Scientist: Which surface does the nanobody cover on this DUF4878 domain-containing protein from Chitinophagaceae?

The target sequence is MKKIISASFLFLFLCACNENKVSEQEPEDQKTDLNAATDFIRYALDGNYDKARKMVVPDSVNRQTIDLFEWDYRNKRSPEEKRSYRESSIHILQSRHLNDSVTILTYSNSFRNTPDSLKVVRINGQWLIDMSYRFQPKDTTRK

The starting nanobody is QVQLVESGGGLVQPGRSLRLSCAASGYISLSAFAAWYRQAPGKQRELVASIDFLFPDNYADSVKGRFTISRDNGKNTVYLQMNSLKPEDTAVYYCNVFLKDYWGQGTQVTVSS

Colleague: A largely hydrophobic patch of helices, strands and loops around the target's Leu45, Phe69, Tyr107 and Met131, bordered by its Asp72, Arg77, Arg112 and Asp116. The binder's CDR2 makes most of the contacts. Every structure and outcome here is a computed prediction, not a measurement. Numbering is sequential along each chain, not by an antibody scheme.

Scientist: The first step pairs I28V in CDR1 with F53H in CDR2. What happens?

Colleague: A large predicted loss, with no reliable pose. The binder's Ile28 only grazes the target's Arg134, but Phe53 lies against its Phe40, Phe69, Tyr107, Leu118 and Met131. Histidine may be too polar there, though neither change is tested alone.

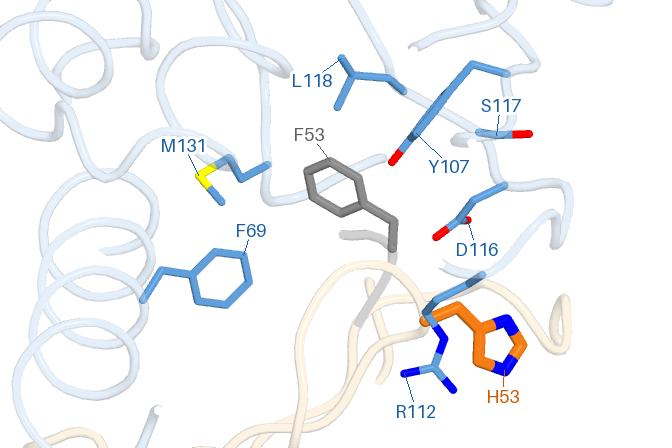
F53H near the target's Phe69, Tyr107 and Met131, with the old side chain gray, the new one orange and target residues blue. Only one of the repeated predictions is pictured each time, with dashes for its possible hydrogen bonds; only those that persist from model to model count as bonds in the text.

Scientist: What about P56F, in CDR2?

Colleague: The calculation strongly disfavors it. Pro56 rests on the target's Tyr85 and Phe111, its backbone hydrogen-bonded to Arg77. The variant has no convincing placement, so perhaps this version of the loop needs proline's rigidity or cannot fit a larger ring.

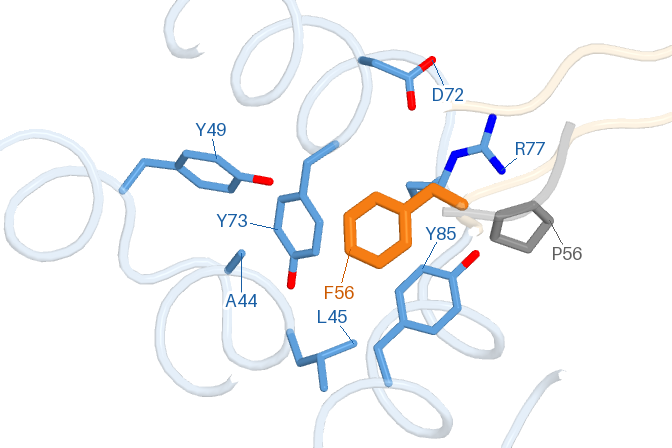
P56F beside the target's Tyr73, Arg77 and Tyr85.

Scientist: And D52W with F55I, in the same loop?

Colleague: Much less likely to bind, by the model. Asp52 touches the target's Phe69, while Phe55 spans its Leu45, Phe69, Tyr73, Arg77 and Tyr85. Losing that ring could be costly, but without a dependable pose the contacts cannot settle it.

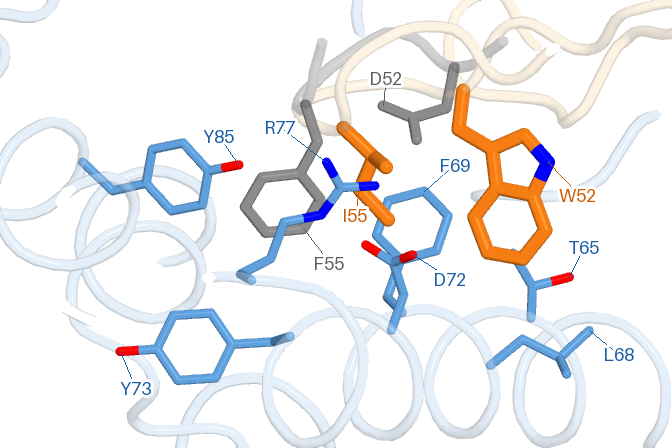
D52W and F55I near the target's Phe69, Tyr73 and Tyr85.

Scientist: What does F53M do?

Colleague: It brings a large predicted gain and becomes the running best. Met53 keeps the target's Phe69, Leu118 and Met131 and a backbone hydrogen bond to Tyr107, while giving up other contacts, including Phe40 and Arg112. The pose shifts, and CDR1 gains hydrogen bonds to the target's Tyr133 and Arg134. A flexible hydrophobic chain plausibly lets the nanobody settle better than a rigid ring does.

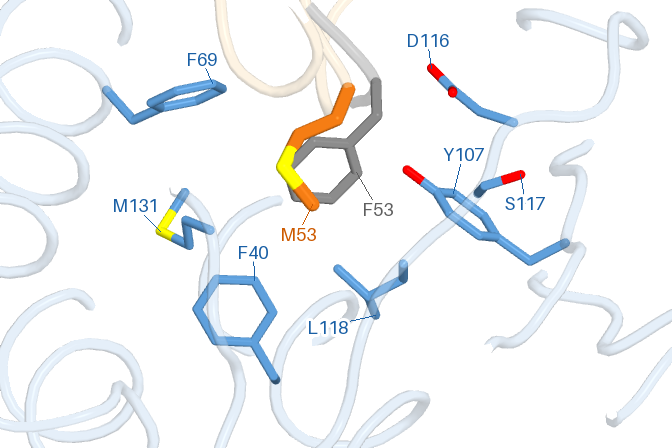
F53M among the target's Phe69, Tyr107, Leu118 and Met131.

Scientist: From there, M53N with L99W in CDR3?

Colleague: The predicted effect is strongly negative, and no trustworthy pose emerges. Asparagine would put a polar amide in Met53's hydrophobic site, and tryptophan adds bulk where Leu99 meets the target's Leu68. Either could be responsible.

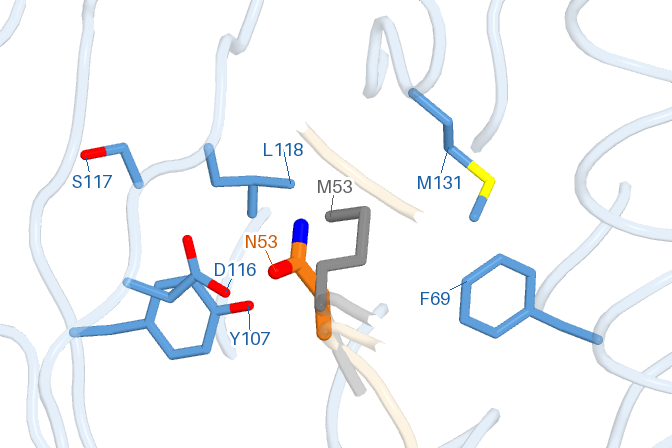
M53N laid onto the earlier design's pose, near the target's Phe69, Leu118 and Met131.

Scientist: Suppose D52W and P56F go in together.

Colleague: The calculation favors the pair, making it the running best. Asp52 has a salt bridge to the target's Arg77 but sits near its like-charged Asp72. Trp52 removes that repulsion and covers Leu68, Phe69 and Asp72. Phe56 meets the target's Phe69, Tyr73, Arg77 and Tyr85, much as Phe55 does in the starting design. Both changes appear in earlier predicted losses, so they may depend on each other or on Met53.

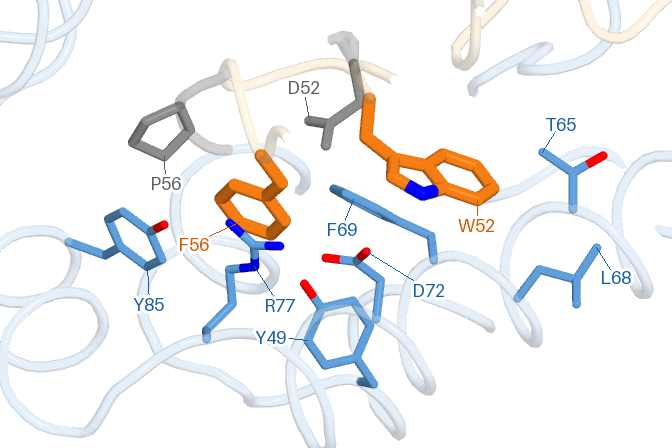
D52W and P56F by the target's Leu68, Phe69, Arg77 and Tyr85.

Scientist: How about L30A in CDR1 and F98I in CDR3?

Colleague: They are predicted to be very harmful, leaving the pose uncertain. Leu30 has no steady target contact, and Phe98 leans on the target's Leu68. Leu30 might support its own loop, but the contacts don't explain a loss this large.

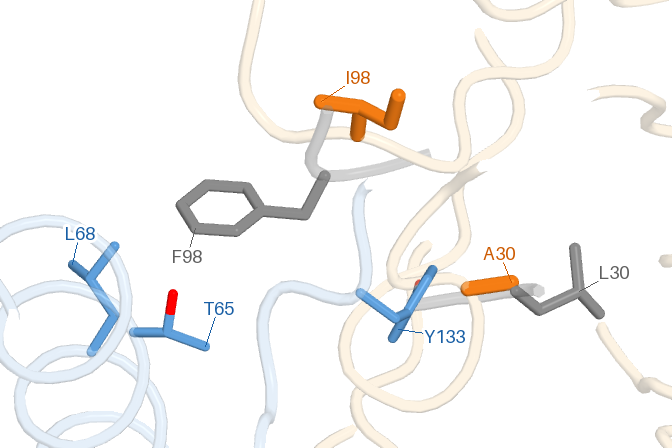
L30A and F98I laid onto the earlier design's pose, with the target's Thr65, Leu68 and Tyr133.

Scientist: And F55G with D57I, in CDR2?

Colleague: More likely to bind, by the model, so both carry forward. Phe55 by now lies against the target's Arg112, Thr114 and Asp116, an area Gly55 merely brushes. Ile57 loses aspartate's salt bridge to the target's Arg112 but keeps the backbone bond to Arg77. The binder's Leu54 gains a backbone bond to the target's Tyr107, and Phe56 reaches its Leu45. Glycine's freedom may help the loop seat these neighbors.

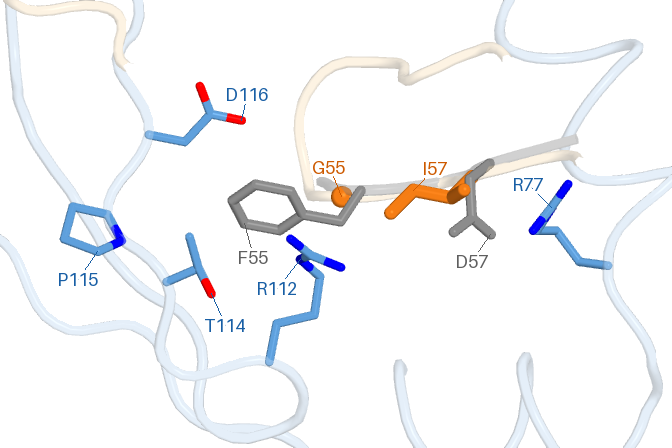
F55G and D57I near the target's Arg77, Arg112 and Asp116.

Scientist: What comes of I51F and L54A, also in CDR2?

Colleague: A predicted loss. Phe51 adds contact with the target's Thr114 and Asp116, which Ile51 doesn't reach. Ala54 makes backbone bonds to its Tyr107 and Asn109 but gives up leucine's packing against Ile41, Leu45, Phe69 and Tyr107. The new contacts probably fail to repay that lost hydrophobic filling.

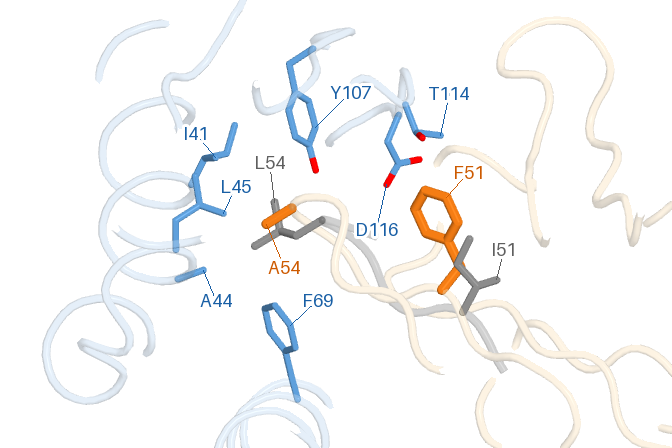
I51F and L54A with the target's Ile41, Leu45, Tyr107 and Asp116.

Scientist: Next, W52M, I57D and F98G together?

Colleague: That step is heavily disfavored by the calculation. Met52 touches the same residues as tryptophan, Asp57 restores the salt bridge to the target's Arg112, and Gly98 leaves its Leu68. Meanwhile the binder's Leu54 loses the target's Leu45, and Phe56 loses Tyr73 and Arg77. CDR2 seems less well seated, though no single change can be blamed.

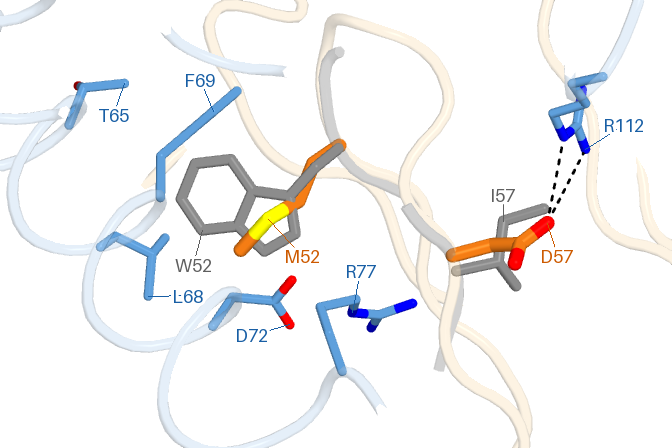
W52M and I57D near the target's Leu68, Phe69, Arg77 and Arg112.

Scientist: What about F56M alone?

Colleague: The predicted loss is large. Methionine keeps the target's Phe69, Arg77 and Tyr85 but misses Leu45 and Tyr73. With the loop arranged this way, a broad, flat ring appears to fill the aromatic hollow better than a slender chain.

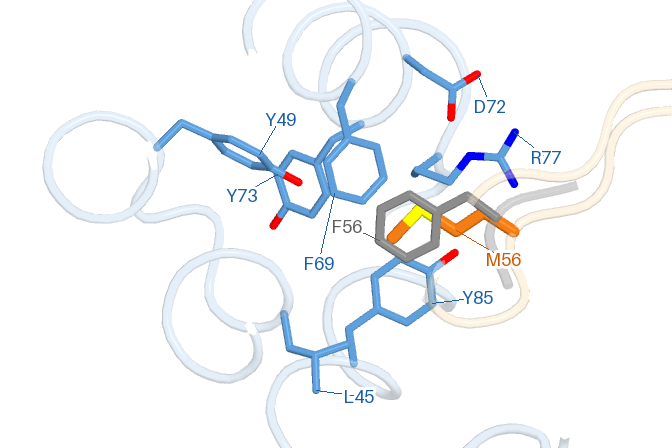
F56M among the target's Leu45, Phe69, Tyr73 and Tyr85.

Scientist: And F56K with F98L?

Colleague: Far less likely to bind, by the model, which finds no credible pose. Lysine would replace Phe56's ring with a positive charge beside the target's Arg77, a likely mismatch. The effect of leucine replacing Phe98 at the target's Leu68 cannot be separated out.

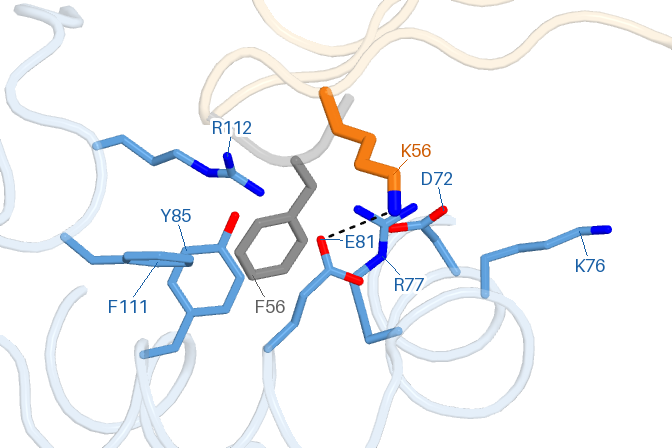
F56K near the target's Lys76, Arg77 and Tyr85.

Scientist: How do Y27G and A32V in CDR1 fare with F98G?

Colleague: The predicted effect is positive, and this becomes the running best. Gly27 drops tyrosine's packing on the target's Phe135 and Gln136 but retains the backbone-to-backbone bond with Phe135. Val32 extends alanine's contact with the target's Met131 to Tyr133, while Gly98 leaves Leu68 and just skims Tyr133. Valine's extra hydrophobic surface may help, but the credit belongs to the set.

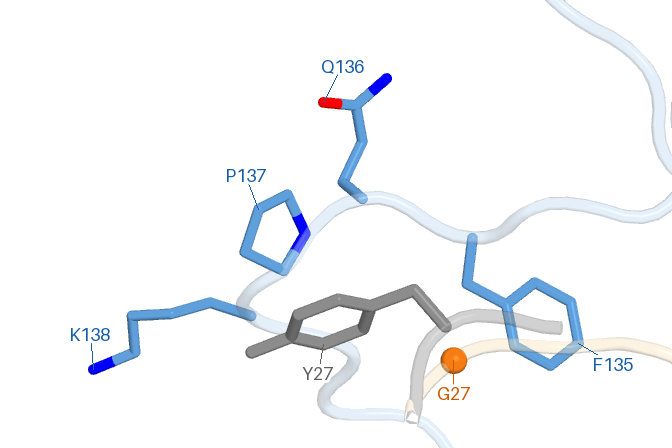
Y27G beside the target's Phe135 and Gln136.

Scientist: What if V32T, L54N and N58E are combined?

Colleague: The model predicts them to be very harmful and cannot place the binder with confidence. Threonine and asparagine add polarity where Val32 and Leu54 meet hydrophobic surface. Asn58 hydrogen-bonds to the target's Asp72 and Arg77, and glutamate could be repelled by the former. Any of them might contribute.

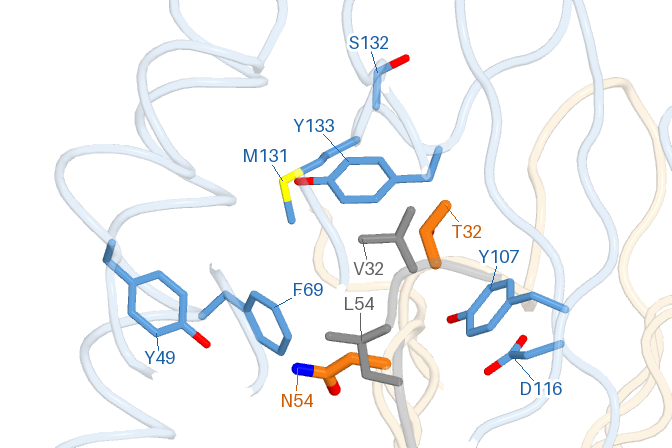
V32T and L54N laid onto the earlier design's pose, near the target's Phe69, Tyr107, Met131 and Tyr133.

Scientist: And L54K with G98R?

Colleague: A large predicted loss, without a settled pose. Lysine would bury a charge against the target's Ile41, Leu45 and Phe69, and arginine adds bulk and charge where Gly98 hardly touches its Tyr133. Both are plausible causes.

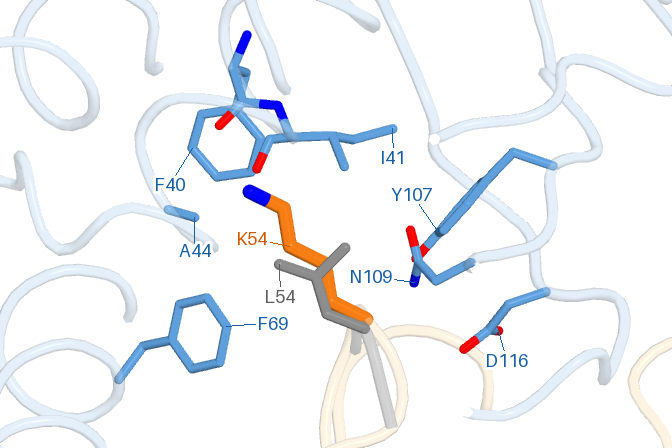
L54K among the target's Ile41, Phe69 and Tyr107.

Scientist: What does W52F do?

Colleague: It is strongly disfavored by the calculation. Phe52 still touches the target's Leu68, Phe69 and Asp72, and the binder's Val32 gains Phe69. However, its Leu54 and Phe56 both lose Phe69, and Phe56 also loses Tyr73. Tryptophan's larger ring may hold those neighbors in position.

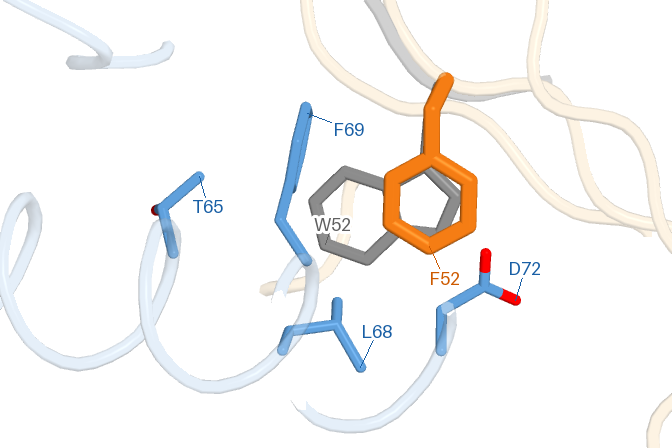
W52F against the target's Leu68, Phe69 and Asp72.

Scientist: Which design comes out best overall?

Colleague: The one carrying Y27G, A32V, D52W, F53M, F55G, P56F, D57I and F98G. Its modelled interface is confident, and it is predicted to be much more likely to bind than the start.

Its sequence is QVQLVESGGGLVQPGRSLRLSCAASGGISLSVFAAWYRQAPGKQRELVASIWMLGFINYADSVKGRFTISRDNGKNTVYLQMNSLKPEDTAVYYCNVGLKDYWGQGTQVTVSS

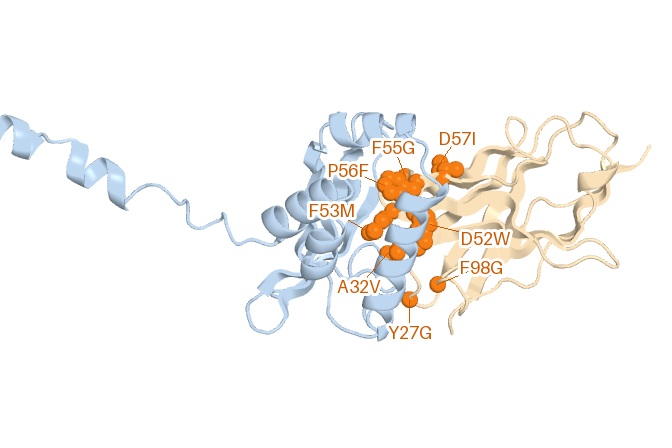
The final complex, with the target pale blue, the binder pale orange and side chains that differ from the start as orange spheres.

Scientist: So what does this target want from a binder?

Colleague: The predictions favor a hydrophobic CDR2 gathered around the target's Phe69: large Trp52, flexible Met53, aliphatic Leu54 and aromatic Phe56. Single changes support the choices at 52, 53 and 56, while the case for Leu54 rests on combined ones. The binder's Asn58 supplies hydrogen bonds to the target's Asp72 and Arg77. In CDR1, Val32 covers the target's Met131 and Tyr133, and the backbone at 27 and 29 pairs with its Phe135 and Tyr133. At the edges, the binder's Arg71 and Asp101 form salt bridges with the target's Asp116 and Arg134.

In this setting the model accepts glycine at binder positions 27, 55 and 98. It argues against smaller side chains at 52, 54 or 56 and, less directly, against polar or charged ones at 32, 53, 54 or 56. These preferences belong to the loop as a whole, since Phe56 is disfavored in the starting design and favored once its neighbors change.